# Fitting an antibody to a helix-turn-helix regulator

The surface we looked at was mostly helical, with hydrophobic side chains lying beside exposed glutamates. It belonged to a helix-turn-helix transcriptional regulator from Methylopumilus, and an antibody Fv covered it.

Target sequence: MDDKHPLLISACEYIEINLHRKIMILELKQHTKCSERTLQLIFKKHLNKSPFQYIEEQRLLKAHELIKQYKQSKKITDIAHEAGFRHLGRFSVKFKKRFGVSASDLAKKDSN

Starting antibody: VH: QITLKESGPTLVKPTQTLTLTCTVSGFEYKARTVHWIRQPPGKALEWLGVISGFTLRFYNAAFMSRLTITKDNSKNQVVLTMNNMDPVDTATYYCAREDIPIRSLAYWGQGTLVTVSS VL: DIQMTQSPSSLSASVGDRVTITCKASQDISDYLAWYQQKPGKAPKLLIYDASNRATGVPDRFSGSGYGTDFTFTISSLQPEDIATYFCQQWYSVPLTFGQGTKLEIK

The predicted pose of the binder on its target:
Amino acid sequence: MDDKHPLLISACEYIEINLHRKIMILELKQHTKCSERTLQLIFKKHLNKSPFQYIEEQRLLKAHELIKQYKQSKKITDIAHEAGFRHLGRFSVKFKKRFGVSASDLAKKDSN
Amino acid sequence: QITLKESGPTLVKPTQTLTLTCTVSGFEYKARTVHWIRQPPGKALEWLGVISGFTLRFYNAAFMSRLTITKDNSKNQVVLTMNNMDPVDTATYYCAREDIPIRSLAYWGQGTLVTVSS
Amino acid sequence: DIQMTQSPSSLSASVGDRVTITCKASQDISDYLAWYQQKPGKAPKLLIYDASNRATGVPDRFSGSGYGTDFTFTISSLQPEDIATYFCQQWYSVPLTFGQGTKLEIK
Repeated sequence: MDDKHPLLISACEYIEINLHRKIMILELKQHTKCSERTLQLIFKKHLNKSPFQYIEEQRLLKAHELIKQYKQSKKITDIAHEAGFRHLGRFSVKFKKRFGVSASDLAKKDSN
Repeated sequence: QITLKESGPTLVKPTQTLTLTCTVSGFEYKARTVHWIRQPPGKALEWLGVISGFTLRFYNAAFMSRLTITKDNSKNQVVLTMNNMDPVDTATYYCAREDIPIRSLAYWGQGTLVTVSS
Repeated sequence: DIQMTQSPSSLSASVGDRVTITCKASQDISDYLAWYQQKPGKAPKLLIYDASNRATGVPDRFSGSGYGTDFTFTISSLQPEDIATYFCQQWYSVPLTFGQGTKLEIK
């Protein structure tokens, strides 16, 4: 049970489809039919992330994509919610840390 | 209803680069987990690789040096690029994906035959 | 890579017959095994996943069993529309690998 790339692929598909909402570890366990420990191990081994860290990275990348698509035509708060963030303050800090620019600056920069 | 459709050239000369596009429809989000599989005439299916989310990629080591899978979420497309084509690469190429919660390839495109010859 | 070996490579049977196809994995793959049907010129169709579960819309004459390395696929009463090539596929590790197929014909 140690090297199950397809379980990781299935877990990532579930995360992708449900990214907009809270994802409980129990849901991933039920979907992949494996233990929380197995999930932690396969995510760490292949992605060097916990399932939560992977979900957060996907949400940040989604928000980045949406900002480039909508630019200033959509509020940053609505984009953050669409990407699955509940708290704008956490989103703003995490986004700037990840991409080196604020979400609002990115929206302006690409709006030219 | 989820559908996948492969498109691209049907004839490629040796050494050329093959580019195939899988267009995916019936999903609410543009991000897609997509596998590429090929079937040489009269032979077994060969798994080429998978793309999932923004960052997950796995490639079959036998093809890894000349294979790239990318996606264009604005067009709901997943793109296979395979360099340095050879007549042995003649095959029907499929894109396919899972149906949650099923751990198997439940949805397949119709396939496209790519012939590699001079 | 995990090799999947099917037996037999071809099979001829009459309508109403019970048909059995086997698949052997080169290592323990638990129950991470799928069965597909492929008709000429068509994409594969999923029949069985997790060794024994029928996919949605698949008739109950199709069944699968097995665990570990040895797997069996059965058609309990062969129908004319079941003419196809059948193959197994492991879902245990990448690269995902397929059996070479069993061509099923009606006598």

Every structure here, and every gain, loss or tie, was computed rather than measured. Numbering ran sequentially along each chain. Each mutant was made from, and compared with, the best design so far, which I'll call the working design.

## Mutant 1

We began with heavy-chain Tyr29 to Gly and light-chain Tyr92 to Gly. The first tyrosine had rested on target Ile17 and His20, while the second had grazed the target's N-terminus.

Together, the mutations were predicted to help binding, and this became the working design. Neither glycine made much contact, though heavy-chain Pro101 now met target His31. The contacts did not readily explain the gain.

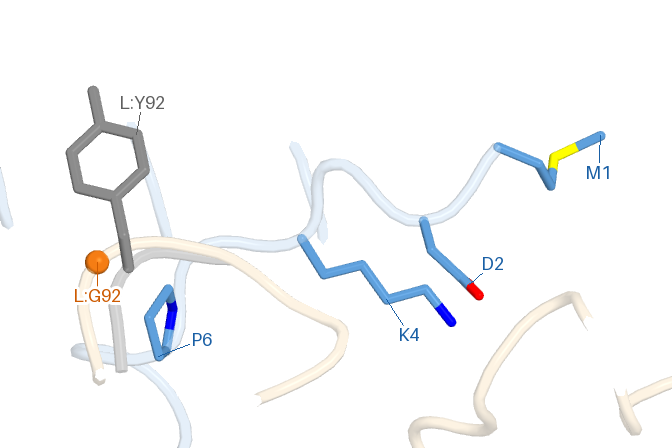
Light-chain Tyr92 to Gly, with the old side chain gray, the new residue orange, and target Met1, Asp2, Lys4 and Pro6 blue. Dashes in these pictures mark polar contacts in a single prediction; the discussion ignores those that don't recur across predictions.

## Mutant 2

Next came heavy-chain Phe58 to Ile, in CDR-H2, where the ring had lain against target Leu8 and Ile9.

Binding was expected to increase, so the mutation was kept. Isoleucine touched target Lys4 and Ile9, and perhaps the smaller hydrophobic group fitted this end of the helix more comfortably.

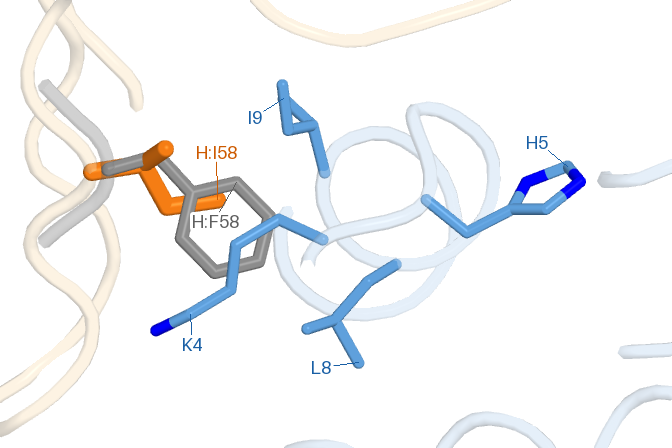
Heavy-chain Phe58 to Ile, beside target Lys4, His5, Leu8 and Ile9.

## Mutant 3

Heavy-chain Thr33 to Ser came with heavy-chain Phe54 to Tyr. The threonine had hydrogen-bonded to target Glu13 and Glu16, and the ring had covered target Leu61, Lys62 and Glu65.

The modelled outcome was essentially no change, and the working design stood. Tyrosine added a hydrogen bond to target Glu65, while serine let go of target Glu16, apparently at little cost.

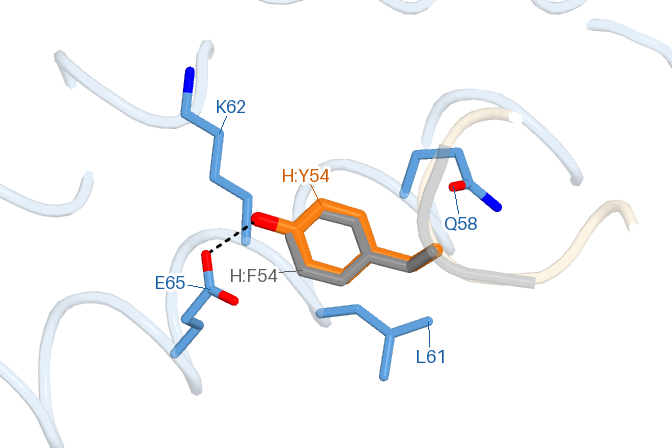
Heavy-chain Phe54 to Tyr, beside target Gln58, Leu61, Lys62 and Glu65.

## Mutant 4

Here we had heavy-chain Gly53 to Asn and light-chain Val94 to Trp. The glycine backbone had hydrogen-bonded to target Glu16, and the valine had touched target Lys4 and Pro6.

In the prediction, this mutant performed far worse than the working design and was dropped. No reliable binding arrangement emerged. Either larger side chain might have crowded the interface.

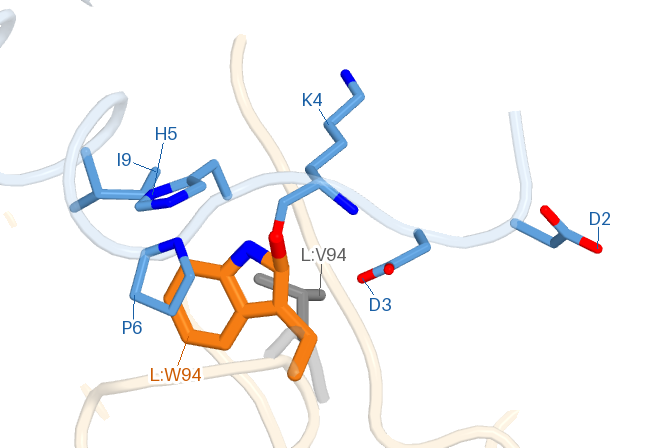
Light-chain Val94 to Trp, beside target Asp2 through Pro6 and Ile9.

## Mutant 5

This mutant joined heavy-chain Arg32 to Gln with heavy-chain Gly53 to Ser. Both original residues had contacted target Glu16.

Predicted affinity went down sharply, and neither mutation was kept. The antibody could not be placed with confidence. Possibly even serine was too large for the glycine's place, though losing the arginine could also have mattered.

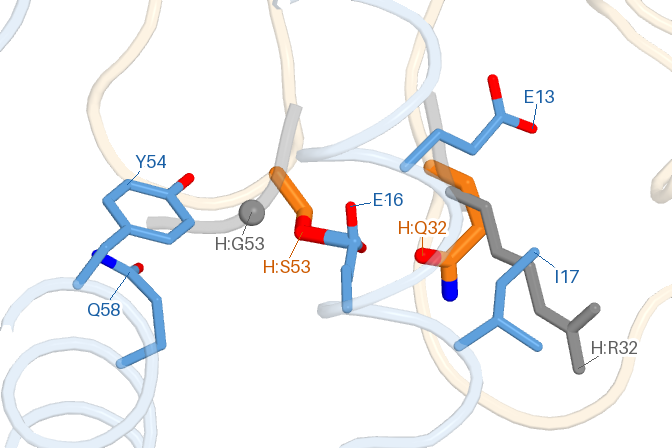
Heavy-chain Gly53 to Ser and Arg32 to Gln, beside target Glu13, Glu16, Ile17, Tyr54 and Gln58.

## Mutant 6

Then came heavy-chain Glu98 to Arg, in CDR-H3, and light-chain Val94 to Thr, in CDR-L3. The glutamate had hydrogen-bonded to target Ser10, and the valine had sat against target Lys4 and Pro6.

For this antibody, the pair helped predicted binding, and both were carried forward. Arginine preserved the hydrogen bond and added a salt bridge to target Glu13, while threonine stayed on target Pro6. Turning a negative charge positive beside an acidic patch plausibly helped, but neither mutation was tried alone.

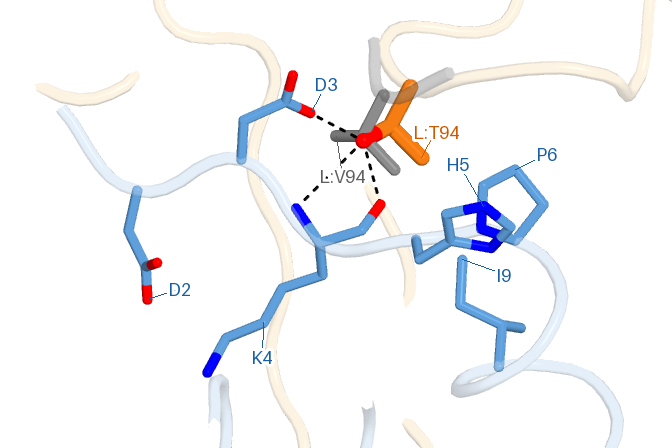
Light-chain Val94 to Thr, beside target Asp2 through Pro6 and Ile9.

## Mutant 7

The heavy-chain mutations here were Ile58 to Leu and Ile100 to Leu. The former isoleucine had touched target Ile9, the latter target Glu13, Ile17 and His31.

Binding was expected to stay level with the working design, which remained in place. The leucines preserved those contacts, and heavy-chain Leu58 also reached target His5. Side-chain branching seemed to matter little.

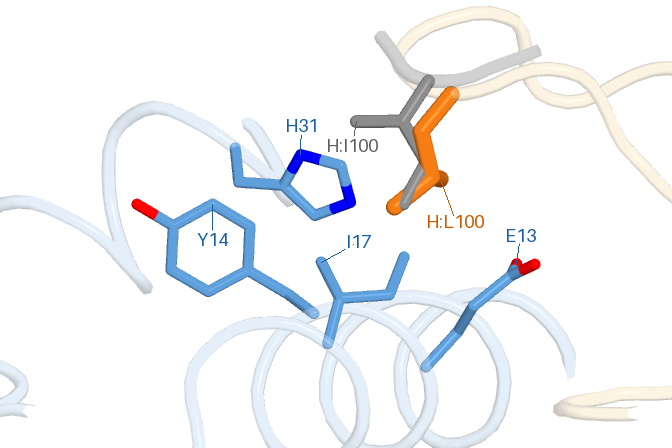
Heavy-chain Ile100 to Leu, beside target Glu13, Tyr14, Ile17 and His31.

## Mutant 8

Heavy-chain Tyr59 to Arg was paired with light-chain Ser93 to Tyr. The original tyrosine had made no lasting target contact, and the serine had brushed target Asp3 and Pro6.

The computed outcome for binding was a loss, so both were set aside. The new tyrosine met target Lys4, but heavy-chain Thr33 lost a hydrogen bond to target Glu16, and heavy-chain Ile100 left target His31. Either mutation may have disturbed the other loops.

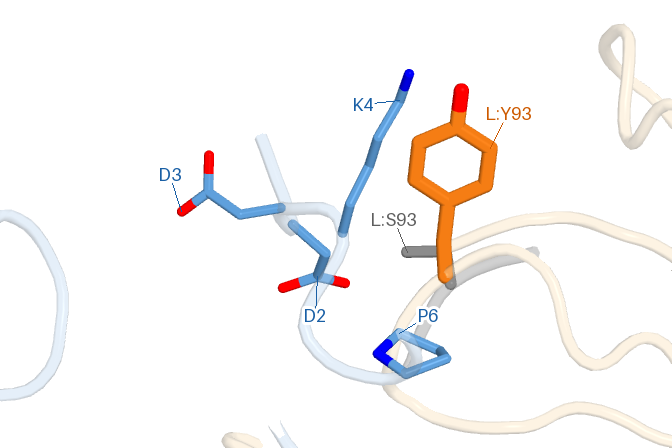
Light-chain Ser93 to Tyr, beside target Asp2, Asp3, Lys4 and Pro6.

## Mutant 9

Within CDR-H2, we saw heavy-chain Gly53 to Pro and Arg57 to Lys. The glycine backbone had bonded to target Glu16, whereas the arginine had no consistent target partner.

This mutant was predicted to perform far worse and was discarded. Its position on the target was uncertain. Every replacement of this glycine had accompanied a large loss, suggesting a need for its smallness or backbone freedom, although each came with another mutation.

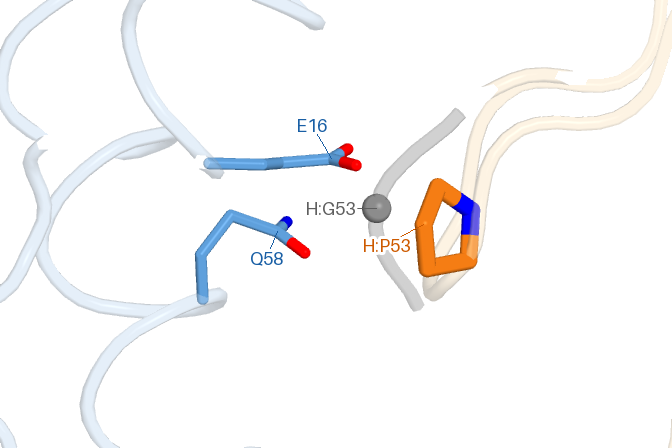
Heavy-chain Gly53 to Pro, beside target Glu16 and Gln58.

## Mutant 10

Next were heavy-chain Ser52 to Val and light-chain Trp91 to Arg. The serine had only skimmed target Cys12, Glu13, Glu16 and Tyr54, and the tryptophan had grazed target Pro6.

Predicted affinity went up, and both entered the working design. Valine settled against target Cys12 and Glu13, while the new arginine still made little contact. The antibody shifted: heavy-chain Arg32 gained a salt bridge to target Glu65 and a backbone hydrogen bond to target Glu16, as heavy-chain Gly53 lost its own. Closer packing and charge pairing may both have contributed, with neither mutation isolated.

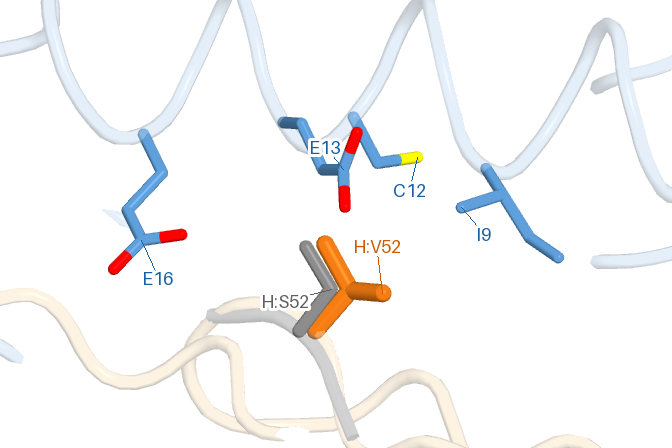
Heavy-chain Ser52 to Val, beside target Ile9, Cys12, Glu13 and Glu16.

## Mutant 11

Heavy-chain Leu56 to Trp came with heavy-chain Ile100 to Asp. The leucine had lain on target Leu8 and Cys12, the isoleucine on target Glu13 and Ile17.

The pair hindered modelled binding and was not kept. Tryptophan touched more of the target, including Ile9 and Leu47, but aspartate traded packing for a negative charge near target Glu13. Repulsion was a likely cause, though the bulky ring could have shared the blame.

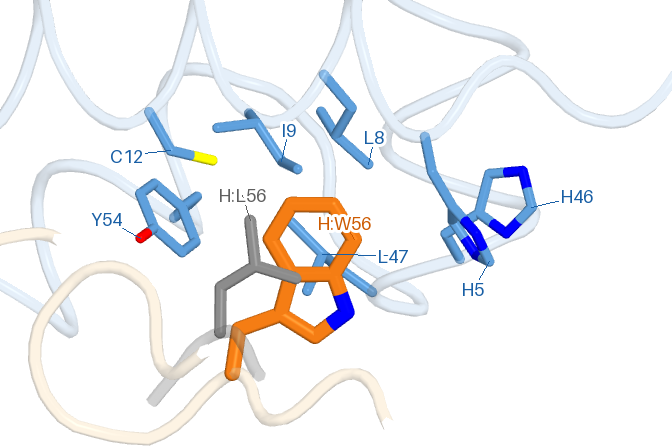
Heavy-chain Leu56 to Trp, among target residues including Leu8, Ile9, Cys12 and Leu47.

## Mutant 12

This one combined heavy-chain Glu28 to Pro and Phe54 to Tyr. The glutamate had no regular target contact, while the ring had spanned target Gln58, Leu61, Lys62 and Glu65.

Binding was expected to hold level, leaving the working design unchanged. Proline found no partner, and tyrosine again bonded to target Glu65, perhaps merely replacing a bond to water.

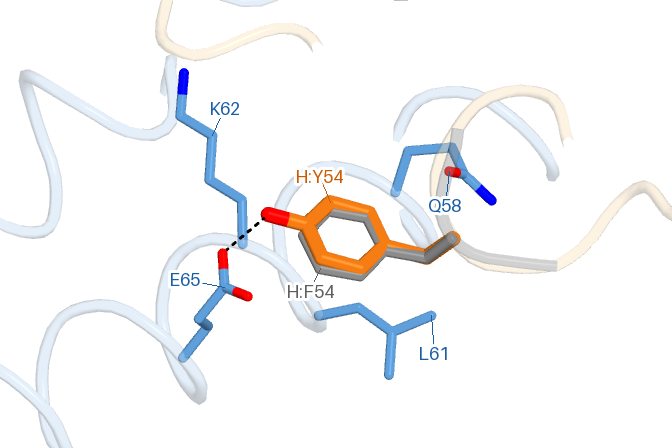
Heavy-chain Phe54 to Tyr, with target Gln58, Leu61, Lys62 and Glu65.

## Mutant 13

Then we had heavy-chain Gly29 to Glu and Phe54 to Val. The glycine had lacked a stable target contact. The phenylalanine, besides its ring packing, had made a backbone hydrogen bond to target Gln58.

The predicted outcome was a large loss, and the mutant was dropped. Valine reached only target Leu61, the glutamate found no partner, and heavy-chain Arg32 lost its salt bridge. Removing the ring probably hurt, though the added negative charge might have too.

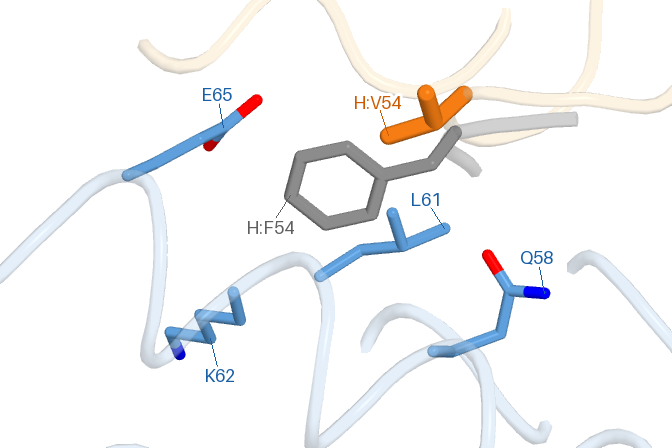
Heavy-chain Phe54 to Val, beside target Gln58, Leu61, Lys62 and Glu65.

## Mutant 14

Heavy-chain Phe54 to Tyr now appeared alone, where the ring had rested along the target helix from Gln58 to Glu65.

It performed on par with the working design in the computation and was not adopted. The packing survived and the bond to target Glu65 returned, suggesting that the hydroxyl added little to what the ring supplied.

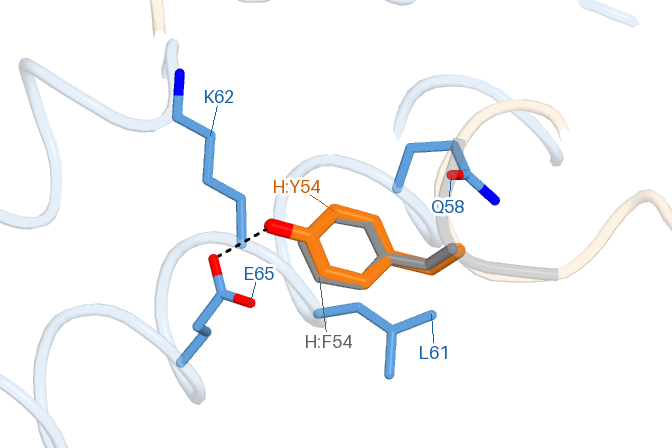
Heavy-chain Phe54 to Tyr, near target Gln58, Leu61, Lys62 and Glu65.

## Mutant 15

Heavy-chain Ala31 to Ser changed a CDR-H1 residue that had lightly brushed target Glu16.

Predicted affinity stayed about the same, and alanine remained. Serine hydrogen-bonded to that glutamate, but heavy-chain Thr33 lost its backbone bond to it, so the effects may have cancelled.

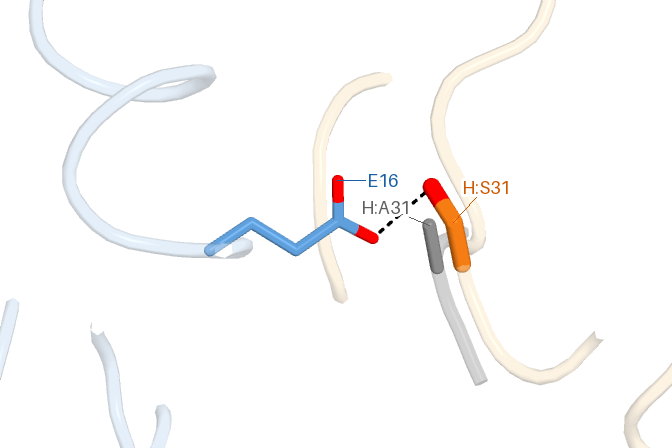
Heavy-chain Ala31 to Ser, beside target Glu16.

## Mutant 16

Heavy-chain Ile58 to Leu came by itself, where isoleucine had touched target His5 and Ile9.

The mutation was modelled as neutral for binding and was not retained. Leucine met the same partners, probably because its size and hydrophobicity were so similar.

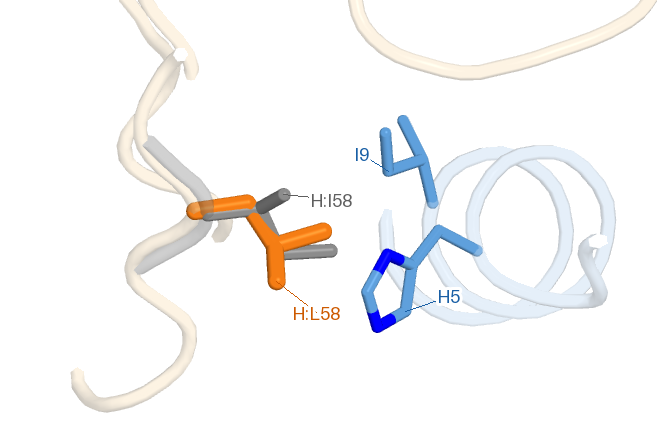
Heavy-chain Ile58 to Leu, beside target His5 and Ile9.

## Mutant 17

Heavy-chain Glu28 to Pro accompanied heavy-chain Ile100 to Leu. Only the isoleucine had held steady contacts, with target Glu13 and Ile17.

Binding was expected to remain level, so the working design stood. Leucine also reached target Tyr14 and His31, and proline grazed target Ile17, but heavy-chain His35 lost its hydrogen bond to target Glu13. It may have been an even trade.

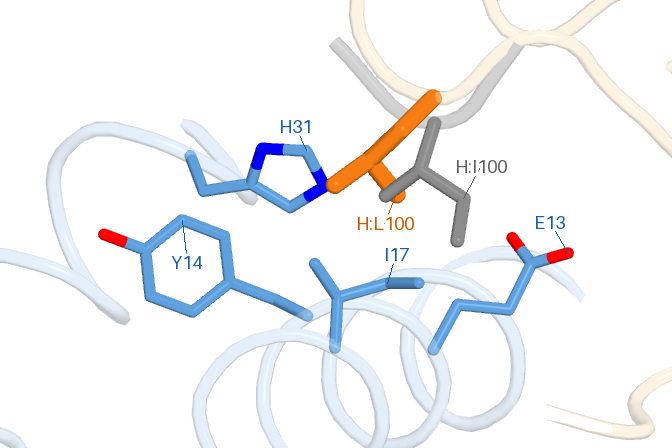
Heavy-chain Ile100 to Leu, with target Glu13, Tyr14, Ile17 and His31.

## What this target wanted

The best design overall was mutant 10, predicted to bind far better than the start, with a confidently modelled interface. It carried heavy-chain Tyr29 to Gly, Ser52 to Val, Phe58 to Ile and Glu98 to Arg, plus light-chain Trp91 to Arg, Tyr92 to Gly and Val94 to Thr.

Final antibody: VH: QITLKESGPTLVKPTQTLTLTCTVSGFEGKARTVHWIRQPPGKALEWLGVIVGFTLRIYNAAFMSRLTITKDNSKNQVVLTMNNMDPVDTATYYCARRDIPIRSLAYWGQGTLVTVSS VL: DIQMTQSPSSLSASVGDRVTITCKASQDISDYLAWYQQKPGKAPKLLIYDASNRATGVPDRFSGSGYGTDFTFTISSLQPEDIATYFCQQRGSTPLTFGQGTKLEIK

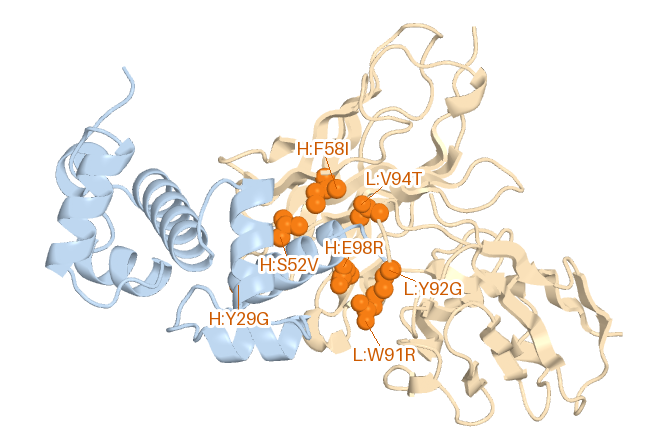
The whole final complex, with the target pale blue, the antibody pale orange, and side chains that differ from the start as orange spheres.

The predictions favored an interface carried mainly by heavy-chain loops. Aliphatic side chains at heavy-chain positions 50, 52, 56, 58 and 100 followed the target helix from His5 to Ile17, with isoleucine or leucine serving about equally at the last two. Heavy-chain position 54 suited an aromatic ring, either phenylalanine or tyrosine.

They also favored positive and polar partners for the target's acids. Heavy-chain Arg32, Arg97 and Arg98 paired with target Glu65, Glu16 and Glu13, respectively, supported by hydrogen bonds from heavy-chain Thr33 and His35. Small, polar light-chain Ser93 and Thr94 held target Asp3.

The warnings all came from paired mutations, so they were less certain. The predictions argued against replacing heavy-chain Gly53, shrinking heavy-chain Phe54, putting an acid near target Glu13, or adding bulky rings at heavy-chain position 56 or light-chain positions 93 and 94.